Researcher: The target is a GON domain-containing protein: MSKHDMHHDGNVLDILRRLIGRCGLYCGACDIYRVFVDKKIDKQKKMGVFFKCRPEQVRCQGCQNLTPDDWCSGCKILACLKENSYMYCYECGKIENCGIYQELNGRYNNLPYKNLERLREVGEKKWLEEQMTRWHCPGCGEPIEYSTETCTQCGFNLTKIND

The starting design is an 88-residue minibinder: VDFEEVLKLLNLSIEELKALKKVVKSRYKKAQKRIKKLLKKSKKSSKSSAELEEAKKESKKNHVLILAIEQEIFRLQQEEEEEEAEQQ

The two are predicted to dock like this:
Amino acid sequence: MSKHDMHHDGNVLDILRRLIGRCGLYCGACDIYRVFVDKKIDKQKKMGVFFKCRPEQVRCQGCQNLTPDDWCSGCKILACLKENSYMYCYECGKIENCGIYQELNGRYNNLPYKNLERLREVGEKKWLEEQMTRWHCPGCGEPIEYSTETCTQCGFNLTKIND
Amino acid sequence: VDFEEVLKLLNLSIEELKALKKVVKSRYKKAQKRIKKLLKKSKKSSKSSAELEEAKKESKKNHVLILAIEQEIFRLQQEEEEEEAEQQ
């Protein structure tokens, strides 16, 4: 009804870039994002026990679309990017020696840094196509998460493709 | 990724997006059921391998569309919250 009067022409990236973590992680493979958006309540409760927090705190709607209640709302990387008016950490000349960034990068075995190098090289659209292909199981096509070692749907060994 | 289908989401209301999400989820589930059946076949052929790859492509297409729908719903919900805050 009135929404038709608010029509605006947009780029498909206006929607999909919100799945690009500003540190280099792809939101579609993030365990916190997946448990929240897929409404996996039982897993959300188990993660709350693991992280020693309330289940409803295990939620995220995307790094580029955060609310105060999202898991990463207090992220020091995002605060730094906002202060410096950068979109992604590859815009900062200090990334390789940044203690805050390298702490995150080490937890994910250098994946965020490699992802950012690729993002700078090919741009957001191609990067998203690559990530959306990589984070679906080659055996059955199910979406997979960073923590997944074996596909729960078909048994495919995912550790062999994450290198 | 079907970028044209994703672009059409910009013209939809939250209610239309929720309805579309149900349809796309049904298509996704059907593709996953087909994949499960194809993976159980004892005989592998070039035809069955092509059918499996097509079904995986269909499954991925619909899952990406679900992600896009969710992101657009989040955007529109935040706009509604901002409008409510301005009126208070």
């Amino acid at each position: 009804m009135s929404k038709h009067d608010m029509h605006h022409d947009g780029n498909v990236l206006d929607i999909l870039r919100r799945l690009i973590g500003r540190c280099g992680l792809y939101c579609g493979a993030c365990d916190i994002y997946r448990v929240f958006v897929d409404k996996k309540i039982d897993k959300q409760k188990k993660m709350g026990v693991f992280f020693k927090c309330r289940p409803e705190q295990v939620r995220c709607q995307g790094c580029q679309n955060l609310t105060p209640d999202d898991w990463c709302s207090g992220c020091k990387i995002l605060a730094c990017l906002k202060e410096n008016s950068y979109m992604y950490c590859y815009e900062c000349g200090k990334i390789e020696n940044c203690g805050i960034y390298q702490e995150l990068n080490g937890r994910y075995n250098n994946l965020p840094y490699k992802n950012l190098e690729r993002l700078r090289e090919v741009g957001e659209k191609k990067w998203l196509e690559e990530q959306m292909t990589r984070w679906h199981c080659p055996g059955c096509g199910e979406p997979i998460e960073y923590s997944t070692e074996t596909c729960t749907q078909c048994g495919f060994n995912l550790t062999k493709i994450n290198d | 990724v079907d970028f044209e289908e994703v672009l059409k989401l910009l013209n939809l209301s939250i209610e239309e997006l929720k309805a579309l999400k149900k349809v796309v989820k049904s298509r996704y589930k059907k593709a996953q059921k087909r994949i499960k059946k194809l993976l159980k076949k004892s005989k592998k052929s070039s035809k069955s391998s092509a059918e499996l790859e097509e079904a995986k492509k269909e499954s991925k297409k619909n899952h990406v569309l679900i992600l896009a729908i969710e992101q657009e719903i989040f955007r529109l919900q935040q706009e509604e919250e901002e409008e409510e805050a301005e009126q208070q």

Where do they meet?

Modeller: Binder helix 1 lies against the target's nonpolar Val12, Ile15 and Leu16. Helix 2 meets the target loop carrying Cys140 and Glu142, and helix 3 runs from that loop past target Met132 to Arg18, Tyr33 and Val37. All structures here, and every gain, loss or tie, are computed rather than measured.

Researcher: Tell me plainly whether L10Q+Y28K+K56S+F74N helps or harms binding.

Modeller: It harms predicted binding badly. In the parent sequence, Leu10 touches target Ile15, Tyr28 and Lys56 hydrogen-bond to target Glu142 and the Pro138 backbone, and Phe74 covers target Phe36, Val37 and Gln61. The variant cannot be placed reliably, so lost nonpolar contact is only a possible cause.

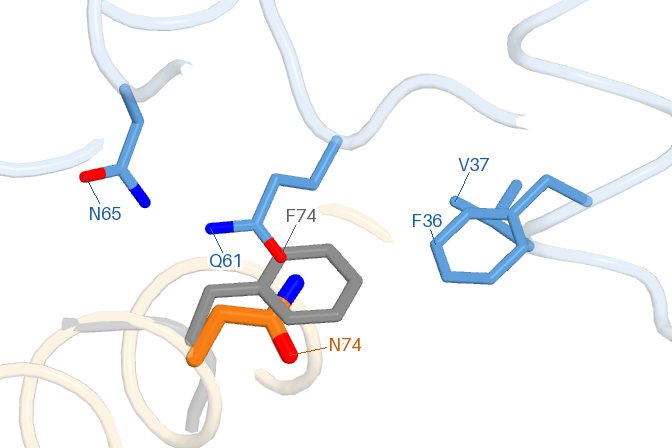
F74N is overlaid on the parent pose, with the old side chain gray, the new one orange, and target Phe36, Val37 and Gln61 blue. Only one of the repeated predictions is pictured each time, with dashes for its possible hydrogen bonds; the text counts only contacts that most of the models share.

Researcher: Would L10R+I35Y+V64K+L76W disrupt binding?

Modeller: Yes, severe disruption is predicted, with no dependable pose. Charges replace the nonpolar side chains facing target Ile15 and Met132, and a bulky ring replaces Ile35 beside target Cys140. Any of these could be costly, whereas binder Leu76 has no stable contact to lose.

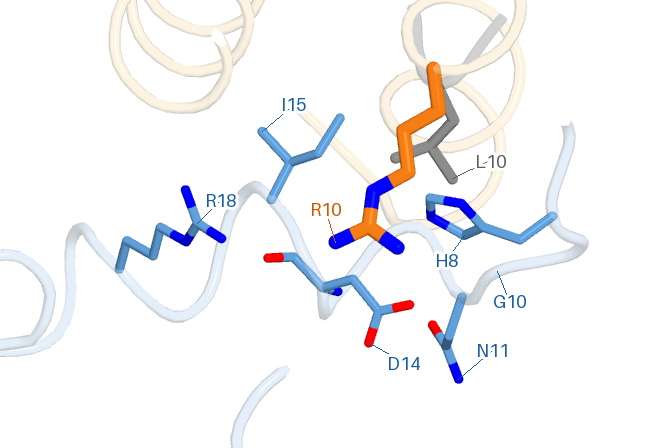
L10R is overlaid on the parent pose near target Asp14, Ile15 and Arg18.

Researcher: Estimate whether F3L+L10M+Q32P+L39R improves, impairs or maintains binding.

Modeller: It likely impairs it greatly. Binder Phe3 spans target Val12, Leu16, Lys125 and Glu129, while leucine only grazes Val12. Met10 keeps target Ile15, but Pro32 and Arg39 hardly engage the Cys140 loop, and proline may also distort helix 2.

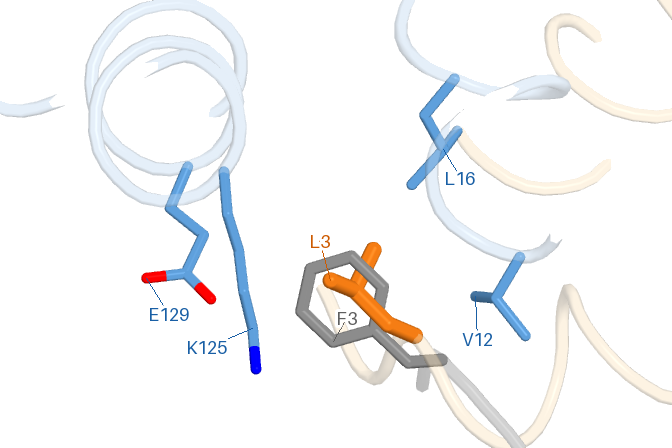
F3L is shown with target Val12, Leu16, Lys125 and Glu129.

Researcher: Does E72Q leave affinity intact?

Modeller: Predicted affinity actually increases. This helix 3 position rests on target Ile15 before and after, so a neutral amide may suit that nonpolar neighbour better than a charge. Binder Gln71 also trades a backbone hydrogen bond to target Arg18 for a bond to Asn65. E72Q enters the parent sequence.

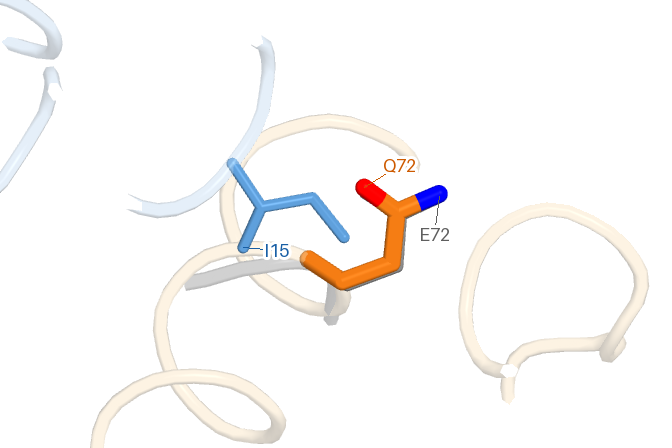
E72Q is shown beside target Ile15.

Researcher: Does V6W+Q72I+F74Q+Q78H help or harm?

Modeller: It harms modelled binding severely, and no trustworthy pose emerges. Tryptophan may crowd target Val12, Ile15 and Leu16, where Val6 fits, and Gln74 removes the ring lying on target Phe36 and Val37. These effects cannot be separated from those of Ile72 or the peripheral His78 on the binder.

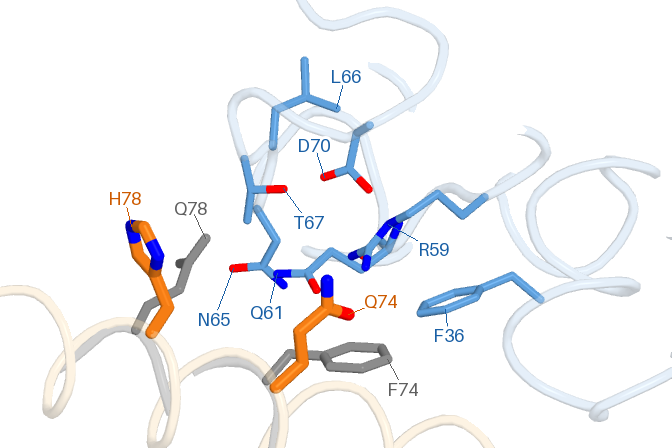
F74Q+Q78H is overlaid on the parent pose near target Phe36, Gln61 and Asn65.

Researcher: Would K60V+V64I+L67M+Q72N disrupt binding?

Modeller: No, it enhances predicted binding. Along helix 3, Val60 gives up lysine's hydrogen bond to target Thr133 but sits against His136 and Gly141. Ile64 keeps target Met132 and Asn72 keeps Ile15, while Met67 meets target Leu19 more loosely than leucine does. Binder Gln32 gains a hydrogen bond to target Glu142, and His63 settles against target His136. A snugger fit at this loop may explain the gain, though no edit is isolated. All four join the parent sequence.

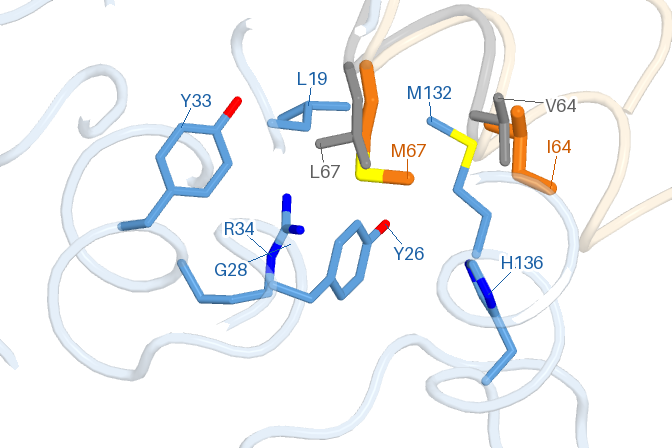
L67M+V64I is shown with target Leu19, Met132 and His136.

Researcher: What is your estimate for F3H+I35K+L39K+I64L?

Modeller: It likely impairs binding sharply. Of Phe3's target partners, His3 retains only Val12. Lys35 gains a salt bridge to target Glu142 and a hydrogen bond to the Cys140 backbone, Lys39 stays marginal, and Leu64 keeps target Met132. The new polar contacts apparently cannot offset a looser helix 1.

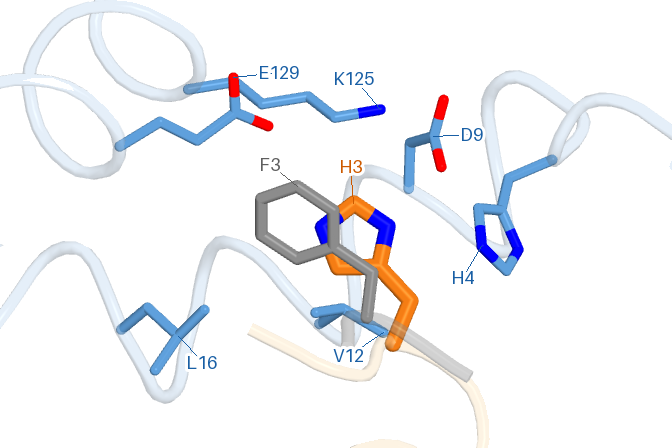
F3H is shown with target Val12, Leu16, Lys125 and Glu129.

Researcher: Does Q78D leave affinity intact?

Modeller: Yes, computed affinity is about the same. Binder Gln78 only skims target Arg18, whereas aspartate forms a salt bridge with it. At the interface's edge, competition from water may cancel the benefit. The edit is not kept.

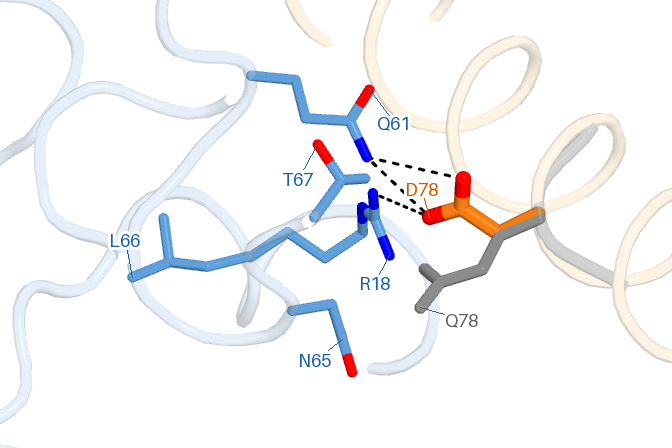
Q78D is shown with target Arg18, Asn65 and Leu66.

Researcher: Plainly, does K36Q+M67Y+Q71E+Q78W help or harm?

Modeller: It is predicted to harm binding greatly. Binder Gln71 lies against target Arg18 and Leu19 and hydrogen-bonds to Tyr33 and the Gln61 backbone. Glutamate keeps only Tyr33 of these, adding a salt bridge to Arg34. Tyr67 and Trp78 reach target Arg34 and Gln61, and Gln36 has no lasting partner. Helix 1 also loses contacts, suggesting that the edits unsettle the wider fit.

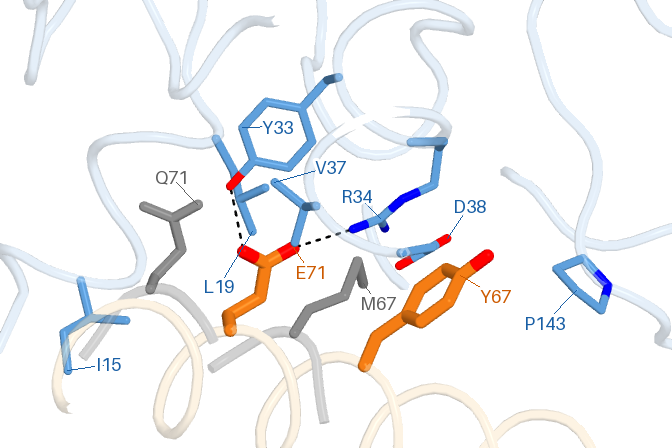
Q71E+M67Y is shown with target Leu19, Tyr33 and Arg34.

Researcher: Would L10F+I35M+F74I+R75E disrupt binding?

Modeller: Yes, modelled binding is heavily disrupted. Phe10 leaves target Ile15 for Asp9, Ile74 loses target Val37, and binder Phe3 comes away from target Leu16, Lys125 and Glu129. Met35 keeps target Cys140 and Glu75 forms a salt bridge with target Arg18, but the lost packing seems to matter more.

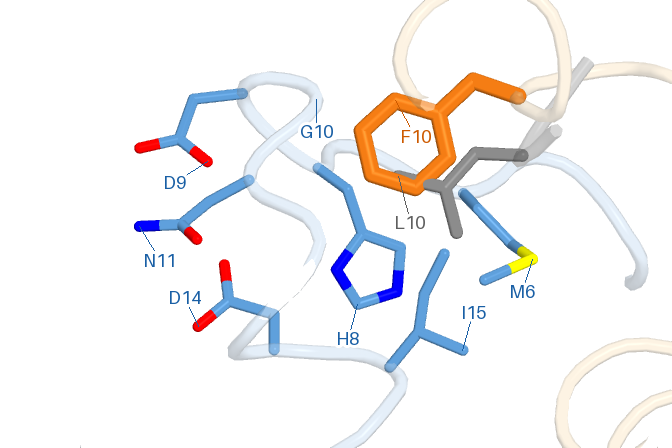
L10F is shown with target Asp9, Asn11 and Ile15.

Researcher: Would you expect E70D to improve, impair or maintain binding?

Modeller: It likely maintains it. Glu70 on helix 3 just brushes target Tyr33 and Val37, and the shorter aspartate keeps the charge and brushes Val37. Little appears to be at stake, and the parent sequence stands.

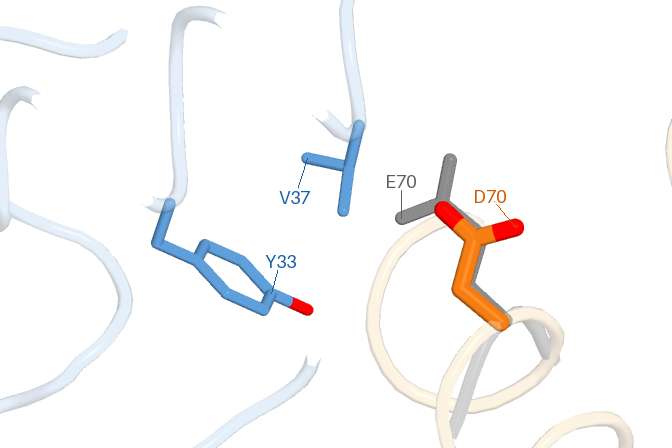
E70D is shown with target Tyr33 and Val37.

Researcher: Does L10I+K36R+I64V+A68E leave affinity intact?

Modeller: No, predicted affinity drops steeply, and the binder's placement is uncertain. Binder Ala68 sits close to target Ile15 and Leu16, where a larger, charged glutamate could fit poorly. The side chains at binder positions 10 and 64, which face target Ile15 and Met132, also change shape, so the cause stays open.

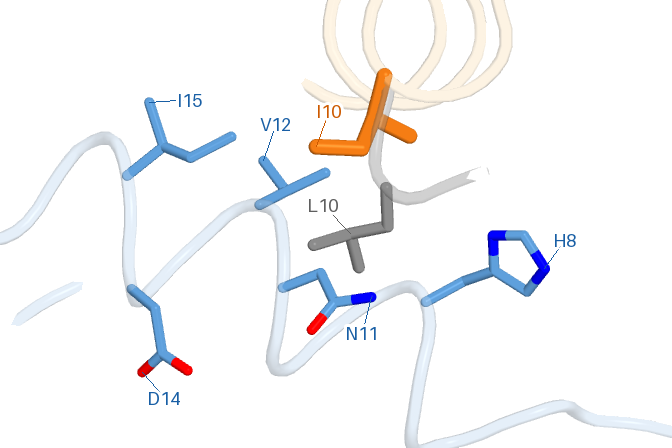
L10I is shown with target Asn11, Val12 and Ile15.

Researcher: Does F3I+Y28E+H63M+A68M help or harm?

Modeller: It harms computed binding badly, leaving no credible pose. The edits remove the Phe3 ring and the His63 ring that hydrogen-bonds to target His136. They also swap Tyr28, a partner of target Glu142, for an acid that could repel it.

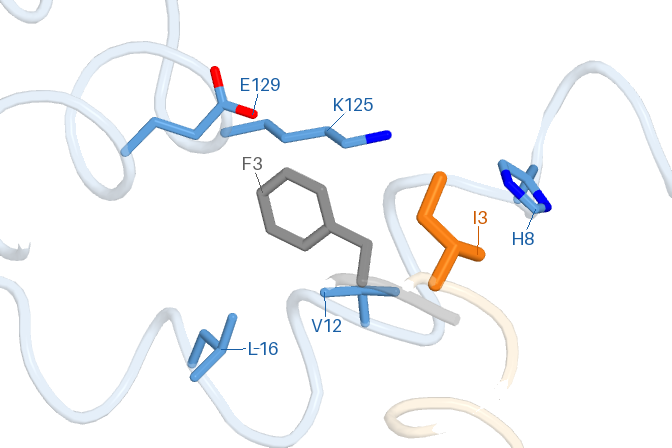
F3I is overlaid on the parent pose near target Val12, Leu16 and Lys125.

Researcher: Would K36R alone disrupt binding?

Modeller: No, binding looks undisturbed in the prediction. Either positive side chain on helix 2 makes only glancing contact with target Gln153. This suggests that the other edits drive the loss in the earlier trial containing K36R. The parent sequence keeps lysine.

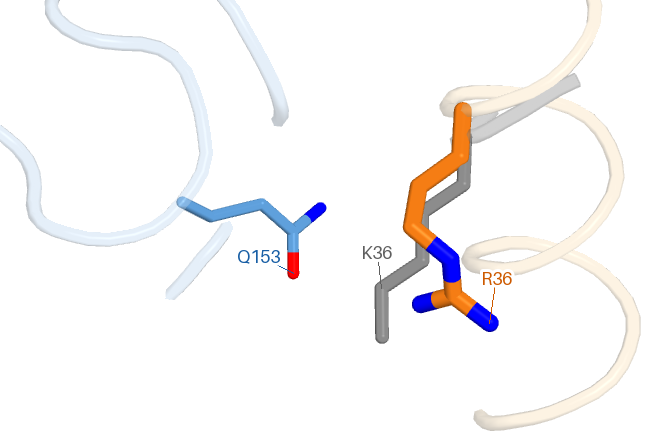
K36R is shown beside target Gln153.

Researcher: Estimate the effect of F3W+L7A+L10E+K44R.

Modeller: It likely maintains binding. Trp3 keeps Phe3's target partners, adds Leu13 and hydrogen-bonds to Glu129. Ala7 keeps target Val12 but loses Asn11, Glu10 moves from target Ile15 to Asn11, and Arg44, in a binder loop, stays unengaged. The larger ring may offset those losses, and Leu10 is evidently replaceable in this setting. None of the edits is carried forward.

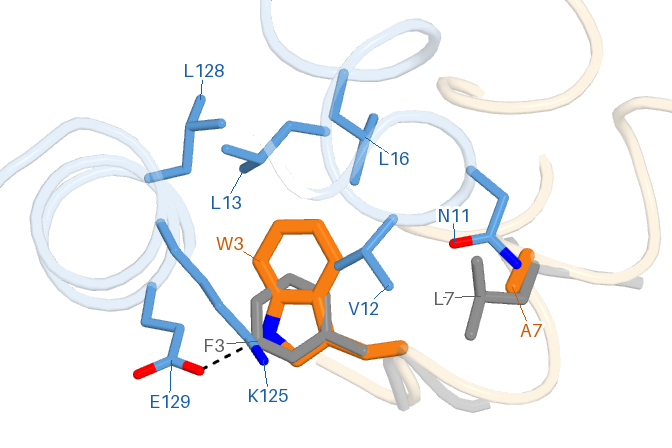
F3W+L7A is shown with target Val12, Leu13, Leu16 and Glu129.

Researcher: Does affinity stay intact with V1E+Y28P+E70L+F74L?

Modeller: No, expected affinity falls a long way, and the binder shifts on the target. Glu1 loses valine's contacts with target Glu129 and Met132. Pro28 loses the hydrogen bond to target Glu142 and may bend helix 2. Leu70 picks up target Val37, while Leu74 gives it up and retains only Gln61.

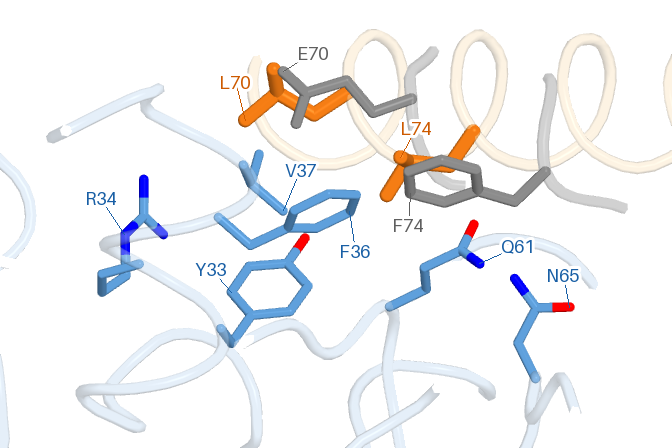
F74L+E70L is shown with target Phe36, Val37 and Gln61.

Researcher: Which design comes out best?

Modeller: The predictions favor the starting design with K60V+V64I+L67M+E72N, whose interface is modelled with confidence: VDFEEVLKLLNLSIEELKALKKVVKSRYKKAQKRIKKLLKKSKKSSKSSAELEEAKKESVKNHILIMAIEQNIFRLQQEEEEEEAEQQ

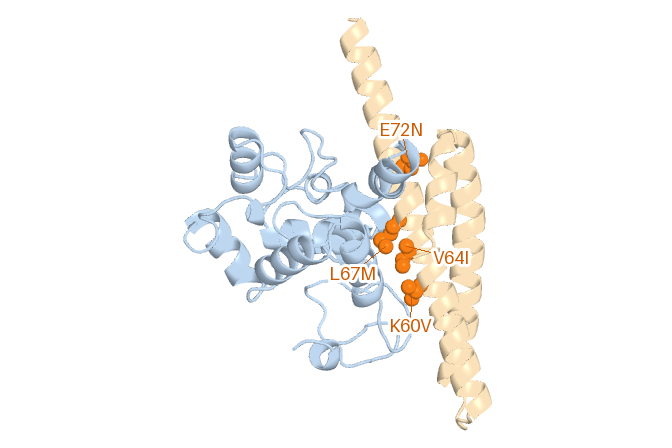
The final complex shows the target in pale blue, the binder in pale orange, and side chains that differ from the start as orange spheres.

Researcher: What does this target want from a binder?

Modeller: On helix 1, the predictions favor a large aromatic at position 3, phenylalanine or tryptophan, reaching from target Val12 and Leu16 to Lys125 and Glu129, with aliphatic side chains around target Ile15. At the target's His136 to Glu142 loop, they favor hydrogen bonds from binder Tyr28, Gln32, Lys56 and His63, alongside nonpolar Ile35 and Val60. Further along helix 3, they favor Ile64 against target Met132, Gln71 bonded to target Tyr33, a neutral amide at 72, and Phe74 over target Val37 and Gln61.

They disfavor smaller side chains at binder positions 3 and 74, prolines in helix 2, charges at 64 or 68, and trading packing for salt bridges. Only the gain from neutralizing position 72 is isolated by a single edit; the other preferences are inferred from contacts and combined edits.